Side-chain edits in a nanobody designed against an Elysia death domain-containing protein

Target, a death domain-containing protein from Elysia (possibly a single domain of it): MTEEATPRPGTKREPEVLTDASLTILAHGVGGQDLKGLELAMYLNIPTTTIINCINEVTSVALTDEGTENERSSVALSCILLWKSMTKDTKTRERVKSLEKALREIGKPDVADLFMERHQNNMELSGDIFQ

Starting nanobody (VHH): QVQLVESGGGLVQPGGSLRLSCAASGFTSRIIYIGWYRQAPGKQRELVARFLTAGLTNYADSVKGRFTISGDNAKNTVYLQMNSLKPEDTAVYYCNALSVDDDDPASLKKYWGQGTQVTVSS

Computed backbone of the complex, before any changes:
């Protein structure tokens, strides 16, 4: 099930690019490629011990083995959603900036550009940002 | 209080079908995934299928094409449709969820149901 939040007047809104649906799209598109999902978690300043705990909670297989793209994506999703929870009190602008910067640091500047474009247009992410 | 309640297990002949249900309640924090593991006698618990947010799914190779995981948001329920059952599918099936810990938003917590027995036998 996808969950979409409709903005409400007078309350702080979650940006469309930071919804669980958007972050799932990111995790799927980035997390299956080599160890890019783990690199993203590191550039989001998630502590190493926390990343290791995410790995242990999600899978018991080696993440570098052939055919583990889904496991790698699942670990990436767990880390990114935990990052979202850990930064709940951080200003929205800073959260968006941190994710953009992390995407650039892992060598995905095209994805980072599209991420910011979607943010500027108040749009959720879709799989088309990974073309 | 988080609860996962399984139902739908039983005895079935090879080639038969069963549908497992897992009703989830009491989650106040974000669920990362929910799904099914199984444990056969003398074996380690193994992933069967799980449902991630945005509709992504993972399946064990041994069940692909035979088992289907689905969800019903109105009932907070996840289903495992098991077709073409084989004796090697005999196991206790556990509902499992991974969620952000309500008490520590920097941590994840696993939850397990009590399990439901599936026996595939002539």
């Amino acid at each position: 099930m996808t969950e979409e939040a409709t903005p409400r007047p007078g309350t702080k809104r979650e940006p469309e690019v930071l919804t669980d649906a958007s972050l799932t799209i990111l995790a799927h598109g980035v997390g299956g490629q080599d160890l890019k999902g783990l690199e993203l978690a590191m550039y989001l300043n998630i502590p190493t011990t926390t990343i290791i705990n995410c790995i242990n909670e999600v899978t018991s297989v080696a993440l570098t083995d052939e055919g583990t793209e889904n496991e790698r994506s699942s670990v990436a999703l767990s880390c990114i959603l935990l990052w979202k929870s850990m930064t709940k009190d951080t200003k929205t602008r800073e959260r968006v900036k941190s994710l953009e910067k992390a995407l650039r640091e892992i060598g995905k500047p095209d994805v980072a550009d599209l991420f910011m474009e979607r943010h500027q247009n108040n749009m959720e992410l879709s799989g088309d940002i990974f073309q | 209080q988080v609860q996962l309640v399984e139902s739908g297990g039983g005895l079935v002949q090879p080639g038969g079908s069963l549908r497992l249900s897992c009703a989830a309640s009491g989650f106040t924090s974000r669920i990362i995934y929910i799904g099914w593991y199984r444990q056969a006698p003398g074996k380690q618990r193994e992933l069967v299928a799980r449902f991630l947010t945005a509709g992504l799914t993972n399946y064990a190779d041994s069940v692909k094409g035979r088992f289907t995981i689905s969800g019903d948001n109105a009932k907070n329920t996840v289903y495992l449709q098991m077709n073409s059952l084989k004796p090697e599918d005999t196991a206790v099936y556990y509902c499992n969820a991974l969620s952000v810990d309500d008490d520590d938003p920097a941590s994840l917590k696993k939850y397990w149901g009590q399990g439901t027995q599936v026996t595939v036998s002539s």

The site lay mainly on target helices. Binder Ile32 (CDR1) and Leu52 (CDR2) covered a patch formed by target Ser74, Leu77, Ser78 and Leu81, and binder Arg30 formed a salt bridge with target Asp20. CDR3 reached target Cys54, Glu57, Leu82, Ser85 and Met86. All structures and binding effects described here were predicted by a model, not observed in experiments. Residues are numbered sequentially along each chain rather than by an antibody scheme, and every edit was in the binder.

Trial 1. L98R+P105F was predicted to diminish binding relative to the starting design. In CDR3, Leu98 had rested against target Glu57, and the Pro105 backbone had hydrogen-bonded to target Ser85. The variant could not be placed reliably, so its contacts were unknown. Added bulk or the loss of proline's rigidity may have disturbed the loop.

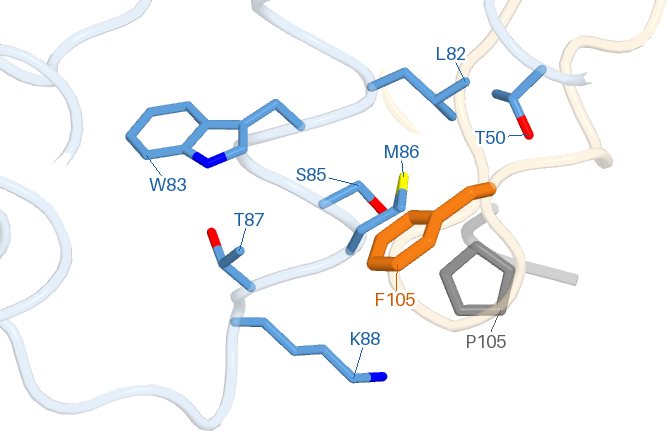
P105F laid onto the earlier pose near target Ser85 and Met86, with the old side chain gray, the new one orange and target residues blue. Each close-up shows one of several predicted models, with close polar atoms joined by dashes; the description keeps to bonds found in a majority of the models.

Trial 2. L52F+T53S made the design more likely to bind, by the model, and became the running best. In CDR2, Phe52 kept leucine's contacts with target Ser74 and Leu77, while Ser53 hydrogen-bonded to target Asp20, which threonine had only grazed. Binder Ala54 moved from target Thr24 to Asp20, and binder Arg50 gained contact with target Val58. The broader aromatic surface, the new hydrogen bond or both may have helped.

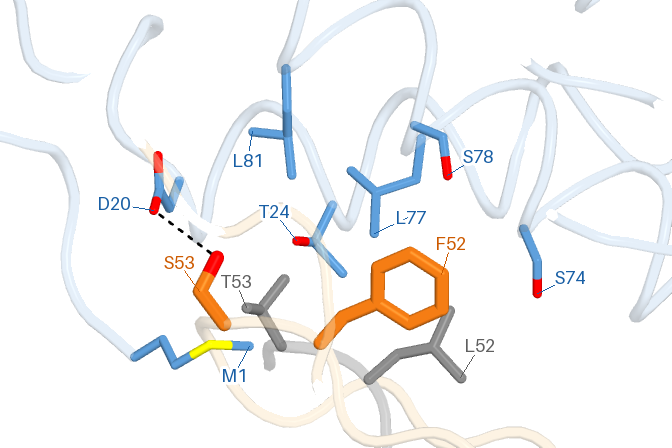
L52F+T53S with target Asp20, Ser74 and Leu77.

Trial 3. K110R left predicted binding essentially unchanged and was not kept. Like lysine, this CDR3 arginine lay against target Glu57 and hydrogen-bonded to its backbone. It also added a salt bridge to that residue, whose benefit may have been offset by the cost of stripping water from the charges.

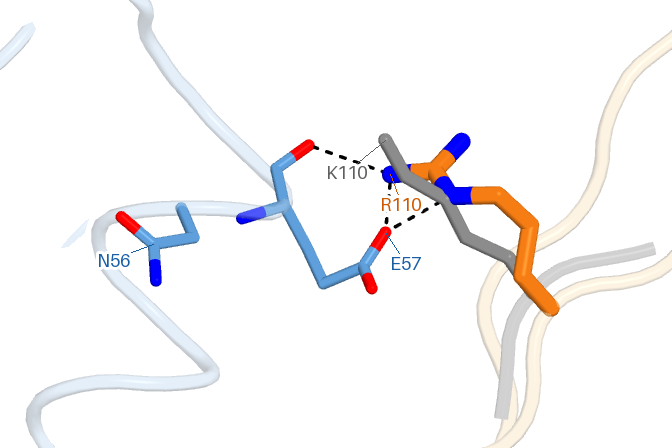
K110R with target Asn56 and Glu57.

Trial 4. With I32K+I34M, the nanobody was far less likely to bind than the running best, by the model. In CDR1, Ile32 had sat against target Ser78 and Leu81, whereas Ile34 had made no stable target contact. No dependable pose emerged. A lysine charge probably suited the leucine surface poorly, although Met34 could also have altered the binder's own packing.

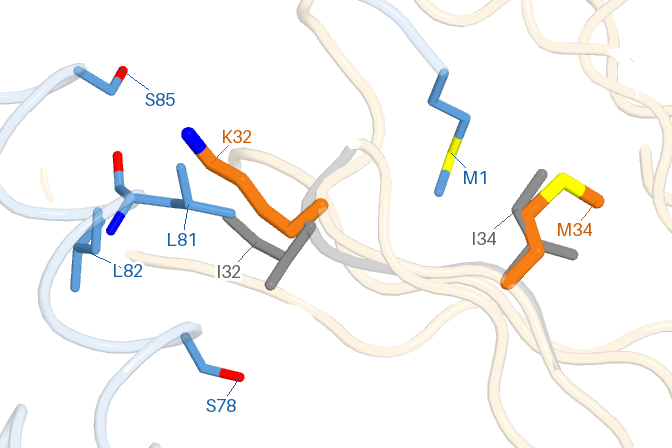
I32K+I34M laid onto the earlier pose, with target Ser78, Leu81 and Leu82.

Trial 5. I32L+N58D diminished predicted binding and was dropped. The variant's placement was uncertain, leaving the fate of the old contacts unknown. Leucine preserved the hydrophobicity of Ile32 but changed its branching, while aspartate put a charge where CDR2 Asn58 had hydrogen-bonded to target Ser74. Either change could have been responsible.

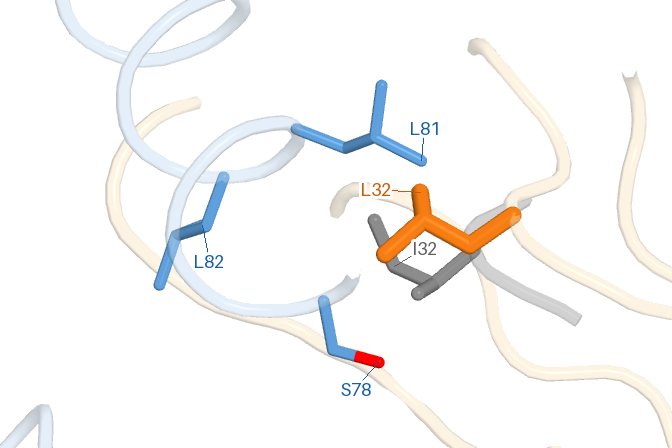
I32L with target Ser78, Leu81 and Leu82.

Trial 6. S53R+A106L was less likely to bind than the running best, by the model. Ser53 had hydrogen-bonded to target Asp20, and CDR3 Ala106 had touched target Met86 while bonding through its backbone to target Thr50. Both edits enlarged small interface residues, which suggested crowding, but there was no trustworthy pose to confirm it.

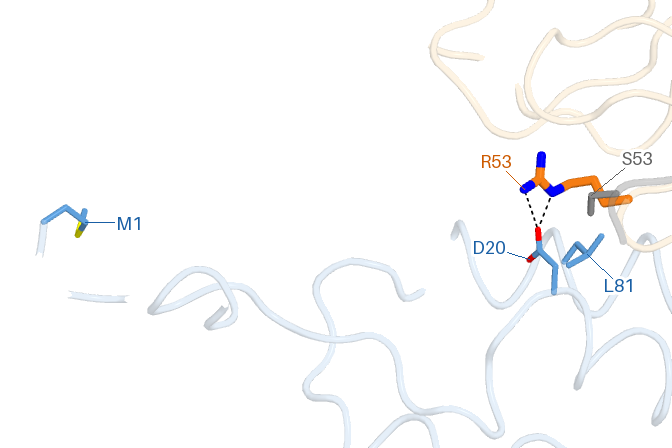
S53R with target Met1, Asp20 and Leu81.

Trial 7. T57G was predicted to boost binding greatly and was carried forward. Neither threonine nor glycine at this CDR2 position made a lasting target contact. Neighboring binder Leu56 regained a contact with target Thr24 lost in trial 2, while binder Tyr33 lost its hydrogen bond to the target Glu57 backbone. These changes hardly explained so large a gain; glycine's backbone freedom may have let the loop settle more comfortably.

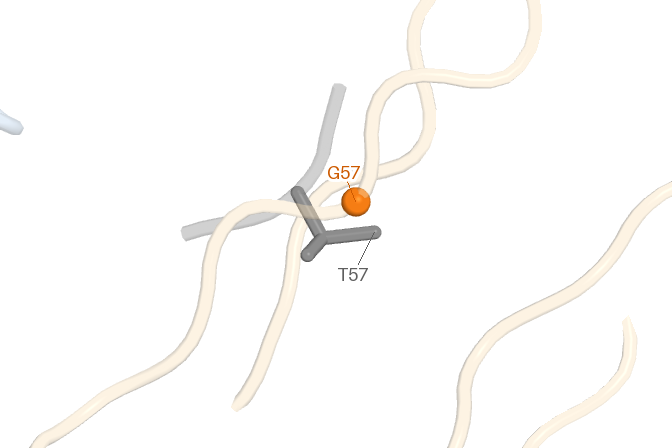
T57G, with no target residue near enough to be drawn.

Trial 8. F52V+A54E sharply diminished predicted binding relative to the new running best. Phe52 had covered target Ser74 and Leu77, but Val52 only brushed target Leu77 and Leu81. Ala54 had fitted against target Asp20 and Ala21, whereas Glu54 found no steady partner. Binder Ser53 also lost its bond to target Asp20, and binder Arg50 its salt bridge to target Glu71. Valine was plausibly too short, and glutamate may have been repelled by the target aspartate.

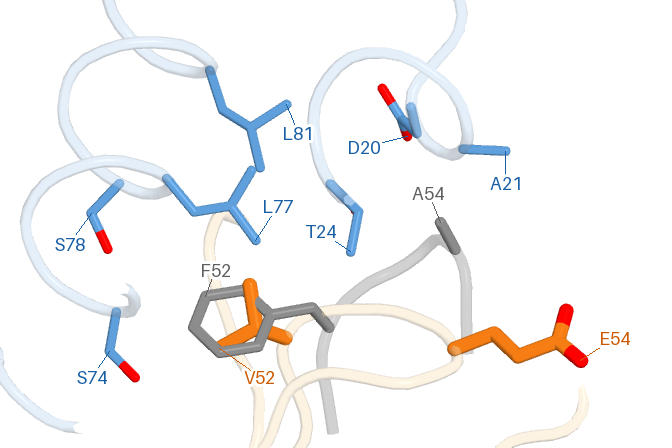
F52V+A54E with target Asp20, Ala21, Ser74 and Leu77.

Trial 9. L56Q+K110Y made binding much less likely, by the model. CDR2 Leu56 had leaned on target Thr24, and Lys110 had engaged target Glu57. The variant had no reliable placement. Losing a nonpolar contact, or a flexible positive side chain beside the glutamate, could have accounted for the decline.

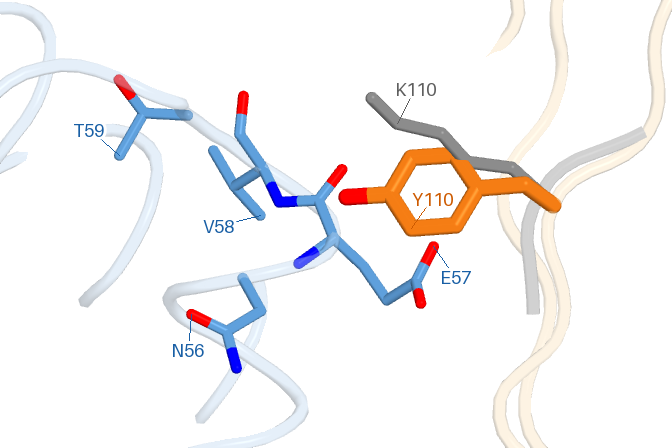
K110Y laid onto the earlier pose, with target Asn56, Glu57 and Val58.

Trial 10. The single edit R30E was predicted to diminish binding strongly. CDR1 Arg30 had paired with target Asp20 and lain against target Leu81, despite the like charge of target Lys84 nearby. Glu30 lost both contacts and merely skimmed target Ser85. Arginine's salt bridge and packing apparently outweighed any repulsion from the lysine.

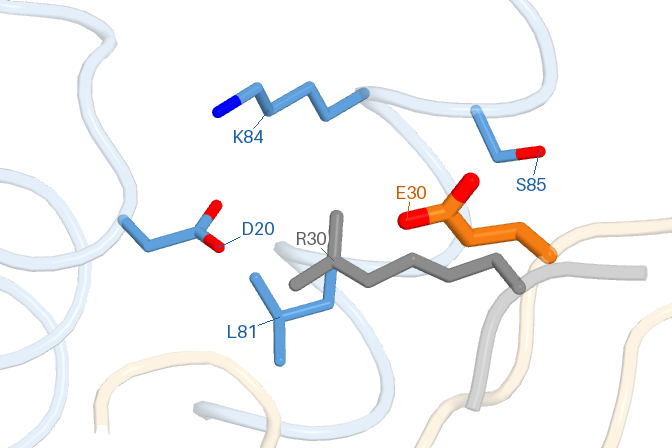
R30E with target Asp20, Leu81, Lys84 and Ser85.

Trial 11. The V100N+L108H variant was far less likely to bind, by the model. Both original CDR3 residues had contacted target Leu82, and Leu108 had also touched target Cys54 and bonded through its backbone to target Asn53. The new contacts could not be established, but two polar replacements were probably a poor match for this hydrophobic patch.

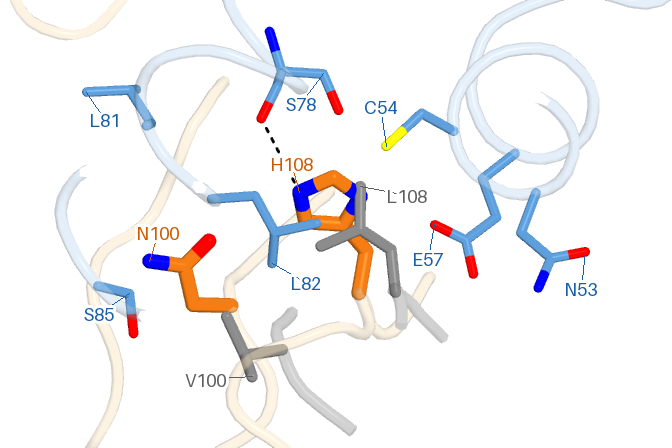
V100N+L108H with target Asn53, Cys54 and Leu82.

Trial 12. L98V boosted predicted binding and gave the next running best. Valine retained little of leucine's contact with target Glu57, but binder Leu108 now reached that residue, and binder Tyr33 met target Val58. The hydrogen bond from binder Lys110 moved from the backbone of target Glu57 to that of Asn56. A smaller residue at position 98 may have allowed its neighbors a closer fit.

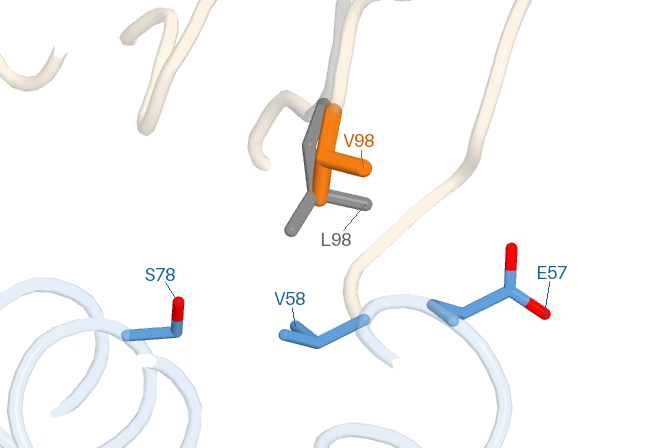
L98V with target Glu57, Val58 and Ser78.

Trial 13. S53Y left the design much less likely to bind, by the model. Tyrosine lay against target Asp20 and Ala21 but lacked serine's hydrogen bond. The pose shifted, binder Ala54 lost contact with those same two residues, and binder Arg50 lost its bond to target Ser74. The ring seemed too large for this position, and contacts gained elsewhere did not compensate.

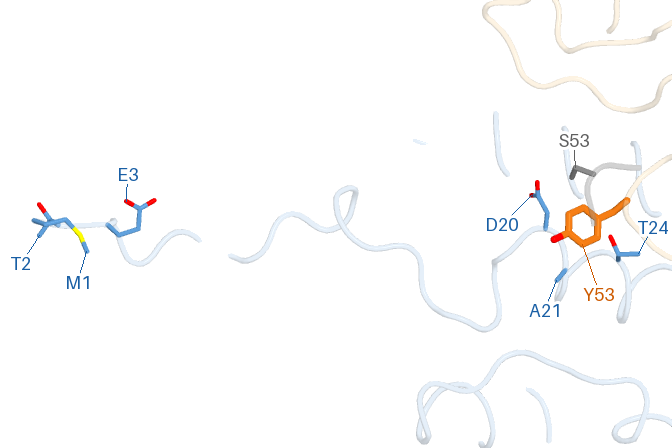
S53Y with target Asp20, Ala21 and Thr24.

Trial 14. For V100A+D102E, predicted binding was greatly diminished. Val100 had packed against target Leu82, which Ala100 scarcely reached, and CDR3 position 102 made no steady target contact before or after. Binder Arg50 exchanged its bonds to target Glu71 and Ser74 for contacts with target Glu57 and Val58. Lost hydrophobic packing was the likelier cause, although V100A was not tried alone.

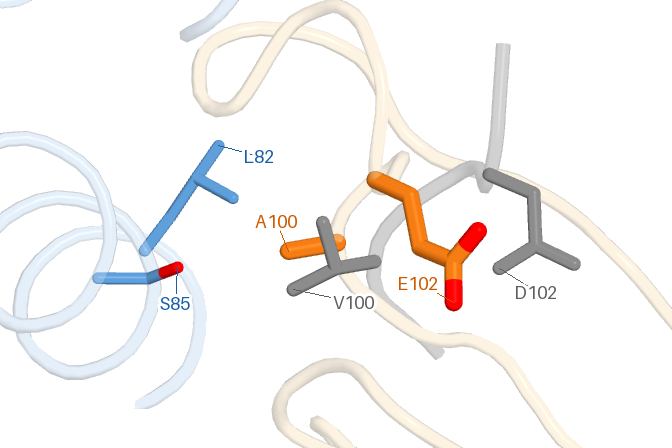
V100A+D102E with target Leu82 and Ser85.

Trial 15. D102E+A106S was predicted to boost binding, and both edits were kept. Glu102 again had no stable target contact, while Ser106 preserved alanine's backbone hydrogen bond to target Thr50 and its contact with target Met86. The contacts did not explain the gain, and neither edit could be credited alone. Tolerance of D102E here pointed further to V100A as the liability in trial 14.

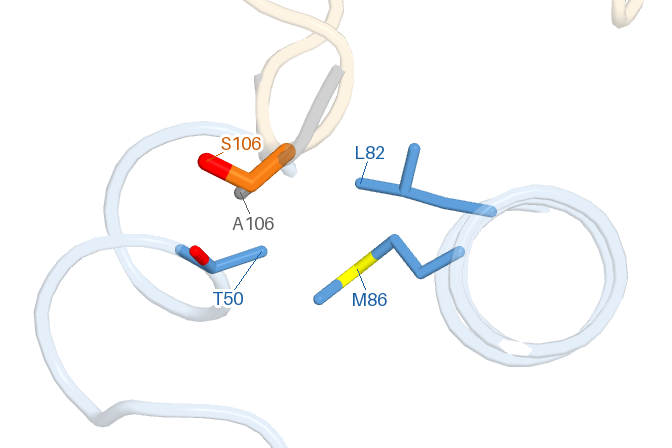
A106S with target Thr50, Leu82 and Met86.

The overall best design carried L52F+T53S+T57G+L98V+D102E+A106S. By the model, it was far more likely to bind than the starting nanobody, and its interface was predicted with confidence.

Final sequence: QVQLVESGGGLVQPGGSLRLSCAASGFTSRIIYIGWYRQAPGKQRELVARFFSAGLGNYADSVKGRFTISGDNAKNTVYLQMNSLKPEDTAVYYCNAVSVDEDDPSSLKKYWGQGTQVTVSS

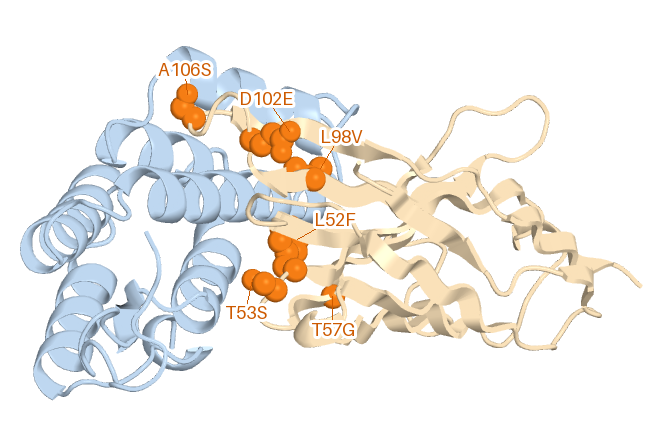
The whole final complex, with the target pale blue, the binder pale orange and side chains that differ from the start as orange spheres.

The predictions favored hydrophobic side chains over the target's helical leucines: binder Phe52 on target Leu77, Ile32 on target Leu81, and Val100 and Leu108 on target Leu82, with binder Leu56 on target Thr24. Most of that evidence came from paired edits. Polar contacts surrounded this center, joining binder Arg30 and Ser53 to target Asp20, Arg50 to target Glu71 and Ser74, Asn58 to target Ser74, and Lys110 to target Asn56 and Glu57.

Compact residues were favored at binder positions 53, 57 and 98, and possibly 54 and 106. The clearest changes to avoid were charge reversal at position 30 and a bulky ring at 53. With less certainty, the predictions also argued against an acid at 54, shortening 52 or 100, and polar or charged replacements at 32, 56, 100 and 108.